The target here was a polymerase beta nucleotidyltransferase domain-containing protein from the Bacteroidota/Chlorobiota group, and the sequence below may be only one domain of it. Proteins of this superfamily typically transfer nucleotides onto other molecules.

Target sequence: MNNQNSKFDLIRNQILNIIFRHLDKSKTTVYLFGSRAENKNGKYSDIDIGLISEEGEIPSDAYNNIVEEVNNNVETLLKIDVVDFNRVDEDFKNFALKEARL

The binder was a nanobody, a single antibody domain that reaches its target mostly through three loops, CDR1 to CDR3.

Starting binder sequence: EVQLVESGGGLVQPGGSLRLSCAASGRTSGTIMMGWYRQAPGKGRELVAGIFVRSGVTGYADSVKGRFTISRDNAKNTLYLQMNSLRPEDTAVYYCAFFVRVSPRNPGDYYLYWGQGTLVTVSS

Predicted starting complex, target first:
């Protein structure tokens, strides 16, 4: 059962909707990094998003549109960074995959 | 345009501790990931600890988990690696690396900057 009552889940769904408007859902894996729970000060961490396309490096126009729409259309004060994992060091990518969950 | 200078390496007994520092200067504002790599004699370079700048999420190679801690001081633009319970197999040259966006016009383009390395020797 997918319960969408948390603020983080709403933000996540907005981000996913934006990404899949520009990239093929069946060929793209999205990883989110950030706290899904408030820390001891009642705050969530800012968010890193990792994208892996089976088609290789994401074209610049699609990437730029995703970044623009994430910054403009996601209802949050959290800062969001979007990273194409096909452009980063392989060790860093593999490292991130161990620490992230969908 | 980014310069990284490591320090804190040296000779230490097994079971000892060292703290590595990486002082960064230049145009670091686009940094998205930072890490510590090491290269032992006759081996390839491996990432041992990393941090994602925006979220603060950290991760570690299995061989160092529970013994090494990556941290940073944003005000001083410095990355740290605290290494505890050191073992002879930790002997290596340690490099810090910053993964930095090249420009706002091409936000998907990154450049990987390296320091010159600091030698850690763990020997009885």

Residues are numbered straight along each chain, not by an antibody scheme. Everything below, structures and outcomes alike, was computed; no assay stood behind any of it.

The site on the target mixed greasy and charged surface. One side offered Phe33, Phe85, Phe92, Phe95 and Ala96. Through the middle ran acidic residues, Asp46, Asp48, Asp81 and Asp84, with Lys79 close by. Arg87 and Val88 lay towards another edge, near Ser60 and Tyr63, while Lys98 and Glu99 added more charge. In the starting model, binder CDR2 covered Phe33, Asp48 and Phe85, and CDR3 reached Tyr63, Asp81 and Arg87. Binder Arg101 paired with target Asp81, and binder Asp109 with target Arg87.

Each variant below was compared with the template, meaning the best design up to that point.

The first variant carried two CDR2 mutations, Gly50 to Tyr and Ser55 to Thr. Together they were predicted to hurt binding badly, so the template stayed as it was. Gly50 had only grazed target Phe92 and Phe95, while Ser55 sat against Phe33 and hydrogen-bonded Asp48 through both its backbone and its side chain. The model gave no reliable placement for the variant, so its contacts can't explain the drop or divide the blame.

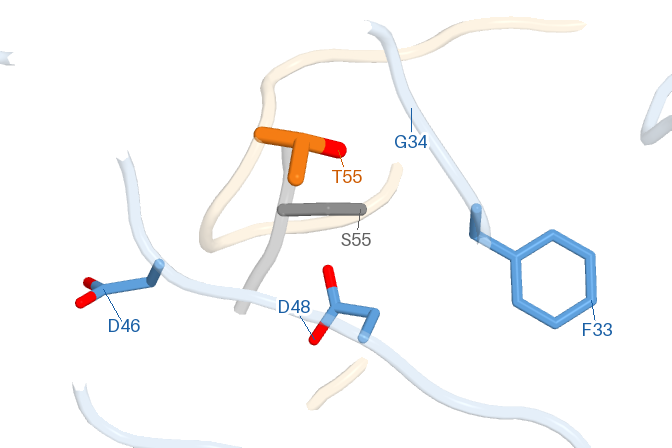
Ser55 to Thr in close-up, with the old side chain in gray, the new one in orange and target residues Phe33, Gly34, Asp46 and Asp48 in blue. Throughout, dashed lines are the polar contacts of just the one model drawn; a bond that most other predictions lack is treated as absent in the text.

Next came Val57 to Phe in CDR2 with Gly108 to His in CDR3. This binder was predicted to be tighter than the template, and it became the new template. Val57 had touched only Glu99; Phe57 also reached Phe33. Gly108 had offered just a backbone hydrogen bond to Arg87. His108 kept that, packed against Ile58, Tyr63, Asp84 and Arg87, and hydrogen-bonded Ser60, Asp84 and Arg87. Both new side chains probably helped by filling space, but this pair alone couldn't separate them.

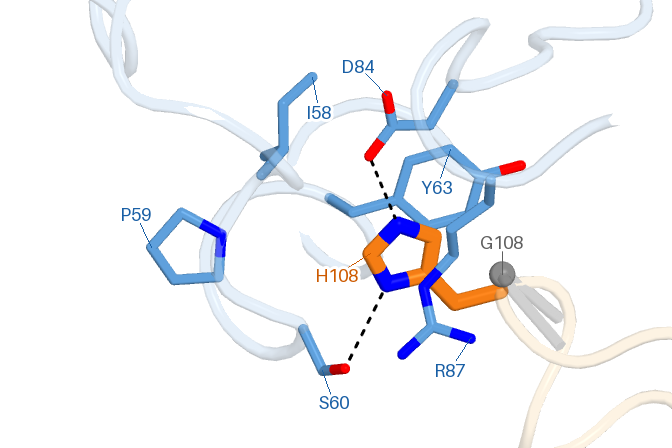
Gly108 to His in close-up, with target residues Ile58, Pro59, Ser60, Tyr63, Asp84 and Arg87.

The following variant combined Thr58 to Ala in CDR2 with Tyr110 to Lys in CDR3. Predicted binding was far lower, and the template was kept. Thr58 had made no steady contact with the target, whereas Tyr110 lay against Arg87. A lysine there would put positive charge near positive charge, which may have contributed. The variant had no trustworthy modelled pose, though, and the mutations weren't tested apart.

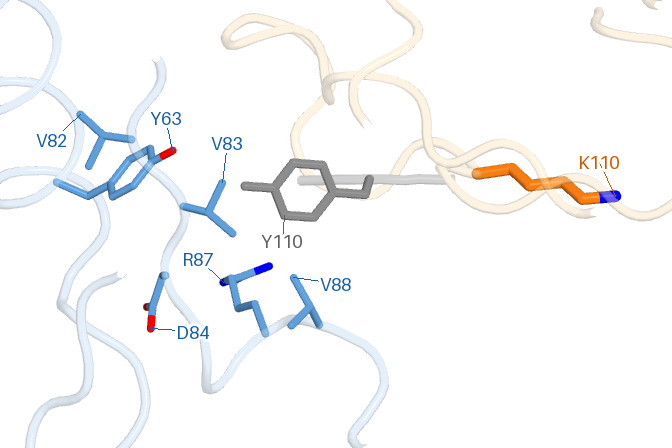
Tyr110 to Lys laid onto the earlier design's pose, with target residues Tyr63, Val82, Val83, Asp84, Arg87 and Val88.

Then a single mutation, Phe57 to Ala in CDR2. The model expected this variant to hold the target more loosely than the template did, so Phe57 stayed. Phe57 had packed on Phe33 and Glu99; Ala57 just grazed Phe33. Ser55 picked up packing on Phe33, evidently without making up the difference. The likely reason is size: alanine was too small to cover this patch.

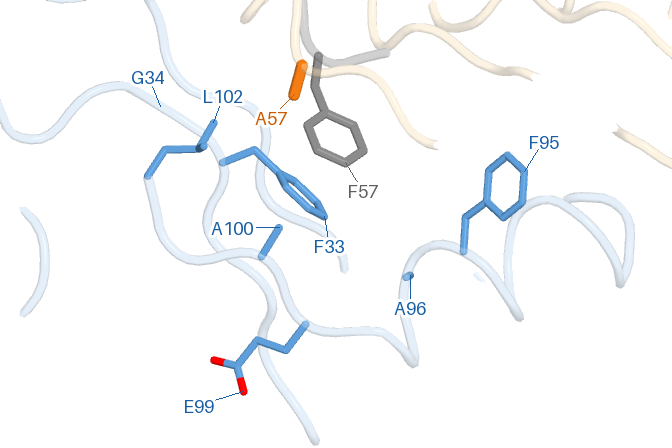
Phe57 to Ala in close-up, with target residues Phe33, Gly34, Phe95, Ala96, Glu99, Ala100 and Leu102.

Two more CDR2 mutations followed together, Ser55 to Lys and Gly59 to Arg. They were predicted to hurt binding severely, and the template was unchanged. Ser55 had packed on Ile47 and Asp48 and made its two hydrogen bonds to Asp48, while Gly59 had only brushed Phe95. Positive charge near Asp48 might sound attractive, yet the result went the other way. With no dependable pose for the variant, the contacts don't say why.

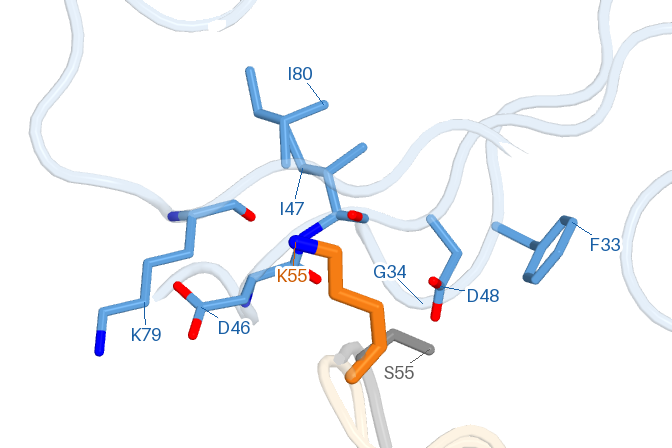
Ser55 to Lys laid onto the earlier design's pose, with target residues Phe33, Gly34, Asp46, Ile47, Asp48, Lys79 and Ile80.

Arg54 to Tyr in CDR2 was tried with Phe99 to Leu in CDR3. The prediction was a tighter binder than the template, and both mutations were carried forward. Arg54 had sat among Asp46, Asp48 and Asp81, but also close to the like-charged Lys79. Tyr54 packed on Asp46, Lys79, Ile80 and Asp81, and its backbone hydrogen-bonded Asp48. Leu99 kept only Val88, giving up Asp89 and Phe92. Relief from the charge clash with Lys79 may have helped, though the two mutations weren't separated.

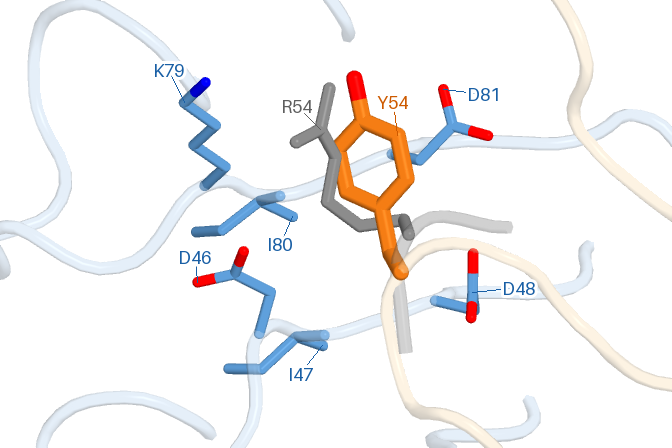
Arg54 to Tyr in close-up, with target residues Asp46, Ile47, Asp48, Lys79, Ile80 and Asp81.

In CDR3, Tyr110 to Lys came back, this time with Leu112 to Met. Binding was again predicted to be far lower, and the template held. Tyr110 had packed on Arg87 and Val88, and Leu112 on Asp89. No confident contacts could be read for the variant. Lys110 was now common to two steep predicted drops, which fits like charge near Arg87 being unwelcome, but it had a different partner each time and was never tested alone.

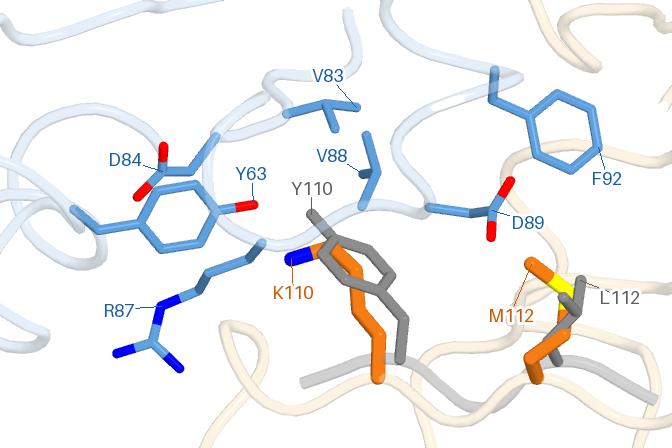
Tyr110 to Lys and Leu112 to Met in close-up, with target residues Tyr63, Val83, Asp84, Arg87, Val88, Asp89 and Phe92.

Ile32 to Phe was a lone mutation in CDR1. The variant was predicted to hold on about as tightly as the template, which was left unchanged. Ile32 had packed on Val83; Phe32 kept that and added Val88. Elsewhere, Leu99 moved from Val88 to Phe92, and Arg101 lost its hydrogen bond to Tyr63. The gains and losses may simply have balanced, as both side chains are greasy enough for this spot.

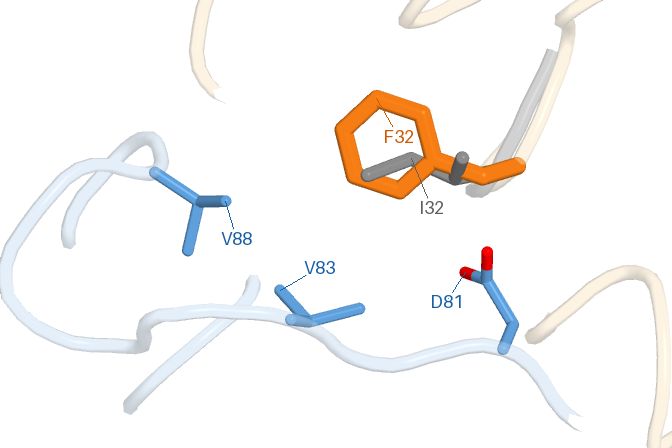
Ile32 to Phe in close-up, with target residues Asp81, Val83 and Val88.

His108 to Gln tested CDR3 again. It seemed not to matter for predicted binding, and the template kept His108. Gln108 lost the contacts with Asp84 and the backbone hydrogen bond to Arg87. It still packed on Tyr63 and Arg87, hydrogen-bonded Ser60, and gained a hydrogen bond to the backbone of Ile58. Another polar side chain of fair size could apparently do a similar job.

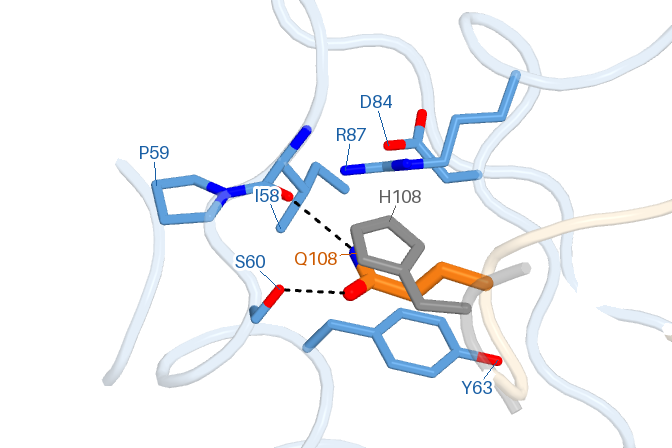
His108 to Gln in close-up, with target residues Ile58, Pro59, Ser60, Tyr63, Asp84 and Arg87.

Arg101 to Tyr changed another CDR3 position. The computed outcome was a much looser binder than the template, so Arg101 remained. Arg101 had formed a salt bridge with Asp81 and hydrogen bonds to Tyr63 and the backbone of Val82. Tyr101 still packed on and hydrogen-bonded Asp81, but the other two partners were gone. Tyrosine carries no positive charge to pair with the aspartate, which probably accounts for much of the fall.

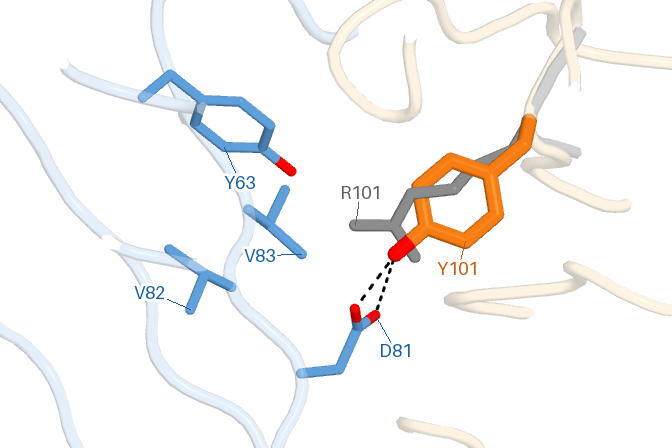
Arg101 to Tyr in close-up, with target residues Tyr63, Asp81, Val82 and Val83.

His108 to Gly put the starting residue back at that CDR3 position. Predicted binding was lower, and the template kept His108. The packing on Ile58 and Asp84 and all the hydrogen bonds disappeared, leaving Gly108 just grazing Tyr63 and Arg87. Glycine has no side chain to fill the space, the likeliest reason. This variant also isolated the earlier change, supporting a predicted benefit from His108 itself.

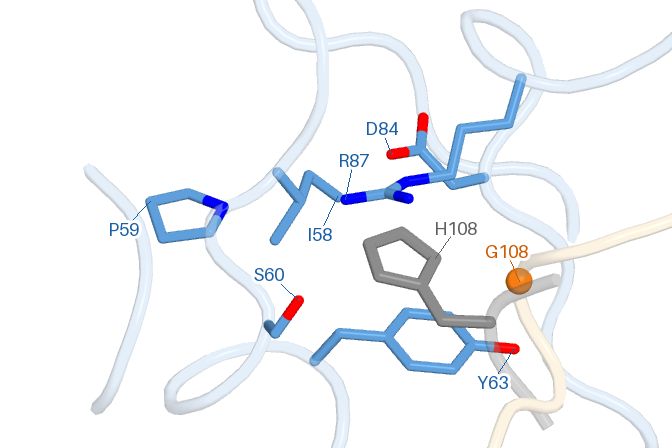
His108 to Gly in close-up, with target residues Ile58, Pro59, Ser60, Tyr63, Asp84 and Arg87.

Tyr110 to Met, also in CDR3, was tested alone. This variant was predicted to hold the target more loosely than the template, which stayed put. Tyr110 had packed on Arg87 and Val88; Met110 packed on Val83 and Arg87. Since much of the packing survived, the loss of the aromatic ring beside Arg87 is a reasonable guess at the cause, not a demonstrated one.

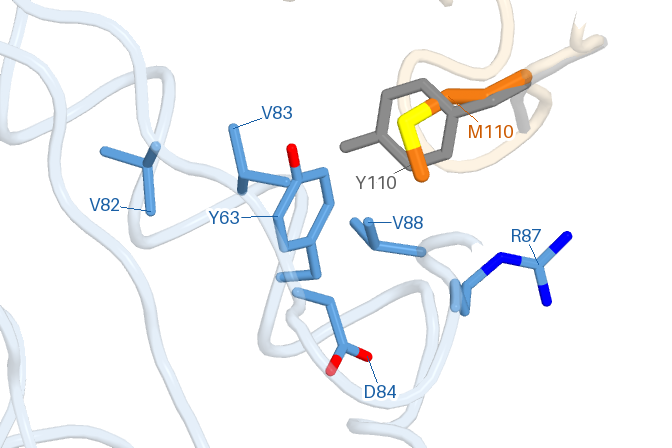
Tyr110 to Met in close-up, with target residues Tyr63, Val82, Val83, Asp84, Arg87 and Val88.

Back in CDR2, Tyr54 to Ser was paired with Phe57 to Leu. Together they seemed not to matter for predicted binding, and neither was adopted. Ser54 kept only Asp46, while Leu57 held both Phe33 and Glu99. Binder Lys65 also lost its salt bridge with Glu99. Leucine was probably large and greasy enough to stand in for Phe57, but a paired test could hide opposing effects.

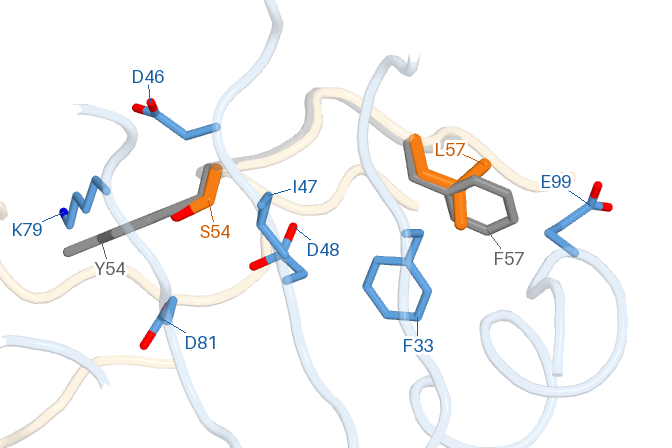
Tyr54 to Ser and Phe57 to Leu in close-up, with target residues Phe33, Asp46, Ile47, Asp48, Lys79, Asp81 and Glu99.

Another pair joined Tyr54 to Asn in CDR2 with Arg101 to Lys in CDR3. The binder was predicted to be looser than the template, so both original residues stayed. Asn54 packed on Lys79 and Asp81 and hydrogen-bonded the backbones of Ile47 and Lys79. Lys101 preserved the salt bridge with Asp81 but not the hydrogen bonds to Tyr63 and Val82. Charge alone may not replace everything arginine did, although Asn54 could share the blame.

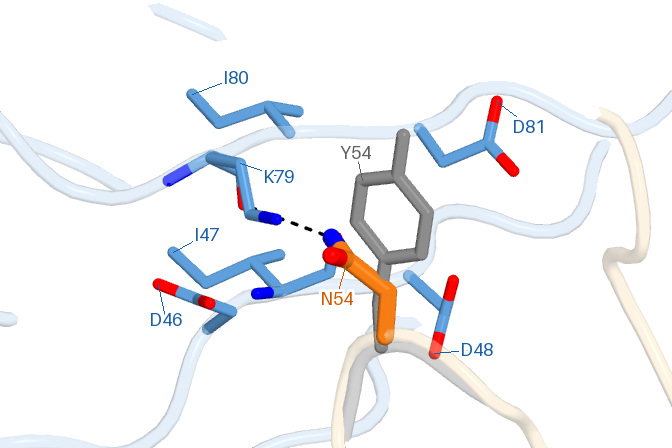
Tyr54 to Asn in close-up, with target residues Asp46, Ile47, Asp48, Lys79, Ile80 and Asp81.

His108 to Trp brought a large aromatic side chain to CDR3. Predicted binding was steady, and the template was retained. Trp108 gave up the hydrogen bonds to Ser60, Asp84 and Arg87, but packed on Ser60, Tyr63, Asn64 and Arg87. Broad packing probably offset the lost polar contacts.

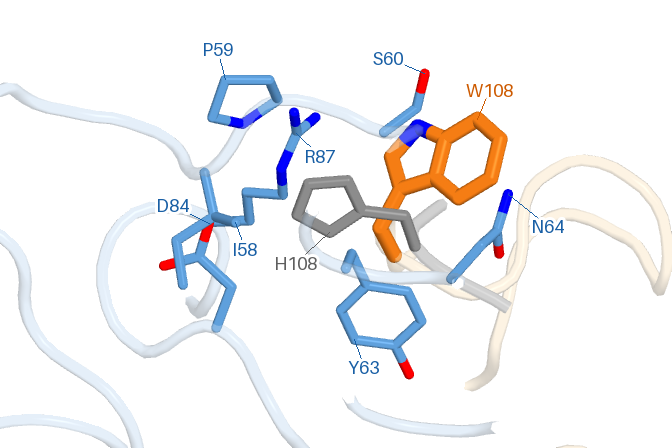
His108 to Trp in close-up, with target residues Ile58, Pro59, Ser60, Tyr63, Asn64, Asp84 and Arg87.

Tyr54 to Trp and Ser55 to Thr then changed neighboring CDR2 residues. The variant was predicted to hold on far more loosely than the template, which didn't change. Trp54 still packed on Lys79 and Asp81, and on Asp48. Thr55 kept Phe33 but lost both hydrogen bonds to Asp48. Nearby, Phe52 came off Phe85 and Phe57 off Phe33. Losing the polar link to Asp48 probably hurt, though Trp54 can't be cleared.

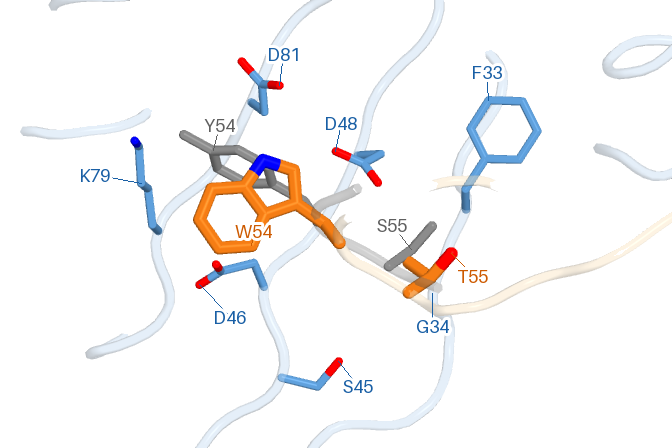
Tyr54 to Trp and Ser55 to Thr in close-up, with target residues Phe33, Gly34, Ser45, Asp46, Asp48, Lys79 and Asp81.

Met33 to Ile in CDR1 was combined with Asp109 to Gly in CDR3. The pair was predicted to hurt binding, and the template stayed. Ile33 kept Phe92 but lost Phe85. Gly109 had no acidic side chain to continue the salt bridge with Arg87, a plausible main cause, but the mutations weren't tried separately.

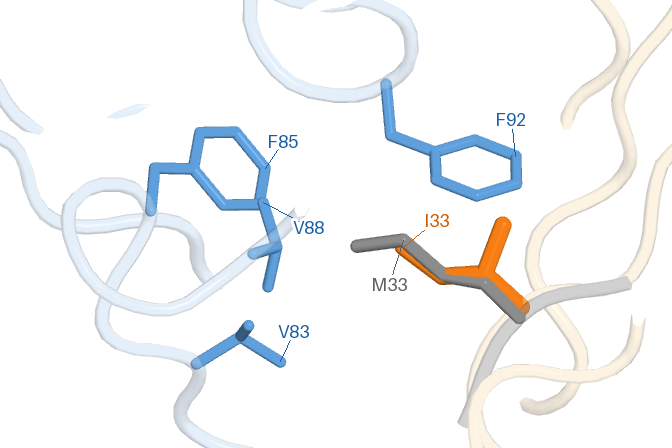
Met33 to Ile in close-up, with target residues Val83, Phe85, Val88 and Phe92.

Gly50 to Met was a single mutation in CDR2. The binder was predicted to be tighter than the template, and Met50 was carried forward. Gly50 had scarcely touched Phe95; Met50 packed on Phe92, Phe95 and Ala96. Tyr37 also gained a hydrogen bond to Asp91, while Met33 lost Phe85. A greasy side chain on a greasy patch is the likely reason.

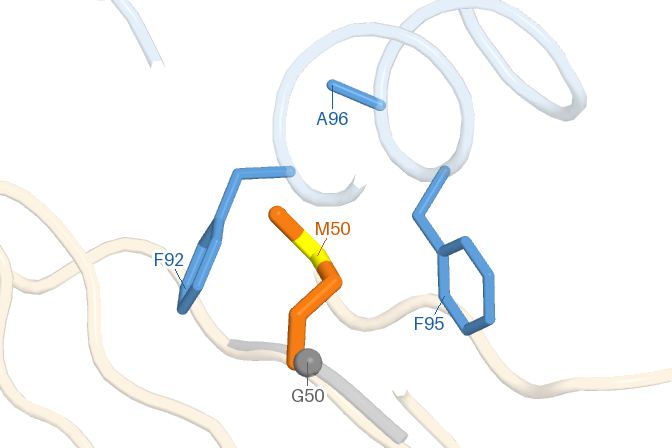
Gly50 to Met in close-up, with target residues Phe92, Phe95 and Ala96.

The last variant carried Tyr54 to Phe and Ser55 to Trp in CDR2. Predicted binding was far lower, and neither mutation was kept. Phe54 packed only on Asp48, losing Asp46, Lys79, Ile80 and Asp81. Trp55 packed on Phe33, Gly34 and Asp48 and kept a side-chain hydrogen bond to Asp48, but lost the backbone one. Phe57 also came away from Phe33. Trp55 was perhaps too bulky for this spot, but the pair leaves that open.

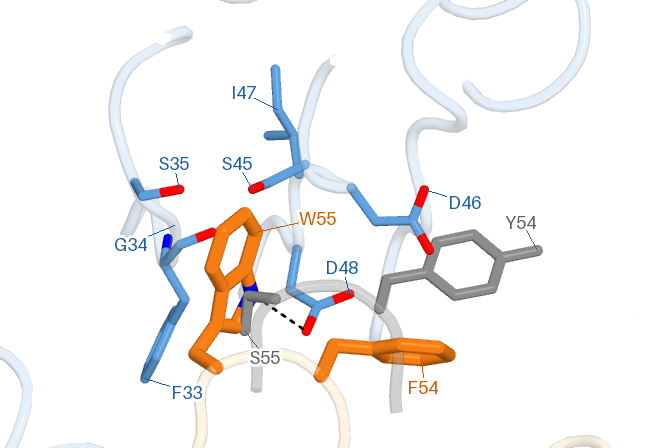
Ser55 to Trp and Tyr54 to Phe in close-up, with target residues Phe33, Gly34, Ser35, Ser45, Asp46, Ile47 and Asp48.

The overall best design was therefore the template with Met50. It differed from the start by Met50, Tyr54, Phe57, Leu99 and His108, and was predicted to bind far better.

Final binder sequence: EVQLVESGGGLVQPGGSLRLSCAASGRTSGTIMMGWYRQAPGKGRELVAMIFVYSGFTGYADSVKGRFTISRDNAKNTLYLQMNSLRPEDTAVYYCAFLVRVSPRNPHDYYLYWGQGTLVTVSS

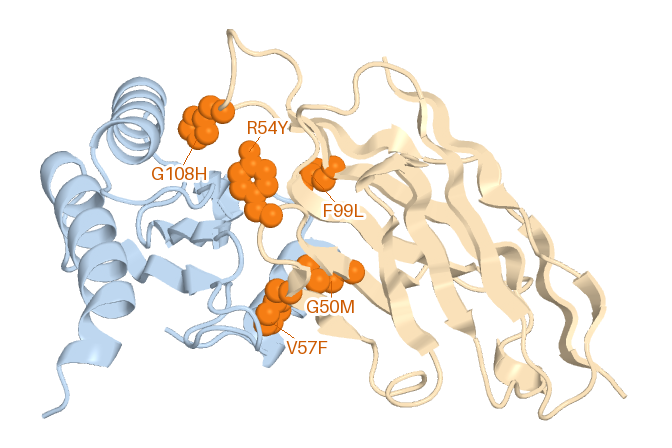
The whole final complex, with the target in pale blue, the binder in pale orange and the side chains that differ from the start as orange spheres.

So what did this target want? The predictions favored greasy CDR2 side chains over its hydrophobic patch: Met50 on Phe92, Phe95 and Ala96, and Phe57 on Phe33, Ala96 and Glu99. Alanine at 57 looked too small, while leucine seemed tolerable, if only in a paired test. At 55, small, polar Ser, hydrogen-bonded to Asp48, was the safest choice. Thr, Lys and Trp all appeared in variants with large predicted losses, though always beside another mutation.

In CDR3, they favored Arg101 for Asp81, Tyr63 and the backbone of Val82. Tyr was much worse there, and Lys looked doubtful in a pair. Tyr110 suited Val83, Arg87 and Val88 better than Met did, and Lys is best avoided there, with the caveat that it was never tested alone. Position 108 wanted a side chain with some reach: His, Gln and Trp came out about level, and Gly worse. Keeping Asp109 opposite Arg87 made sense on charge, but its loss was tested only alongside Ile33.

Other positions were looser or less settled. Ile and Phe were predicted to be equivalent at 32. Tyr54 arrived in a favorable pair, yet Ser54 with Leu57 was about level, so its own value stayed unclear, as did that of Leu99. Overall, the predictions favored covering the phenylalanines with greasy side chains, meeting Asp81 with arginine, and leaving Ser55 alone.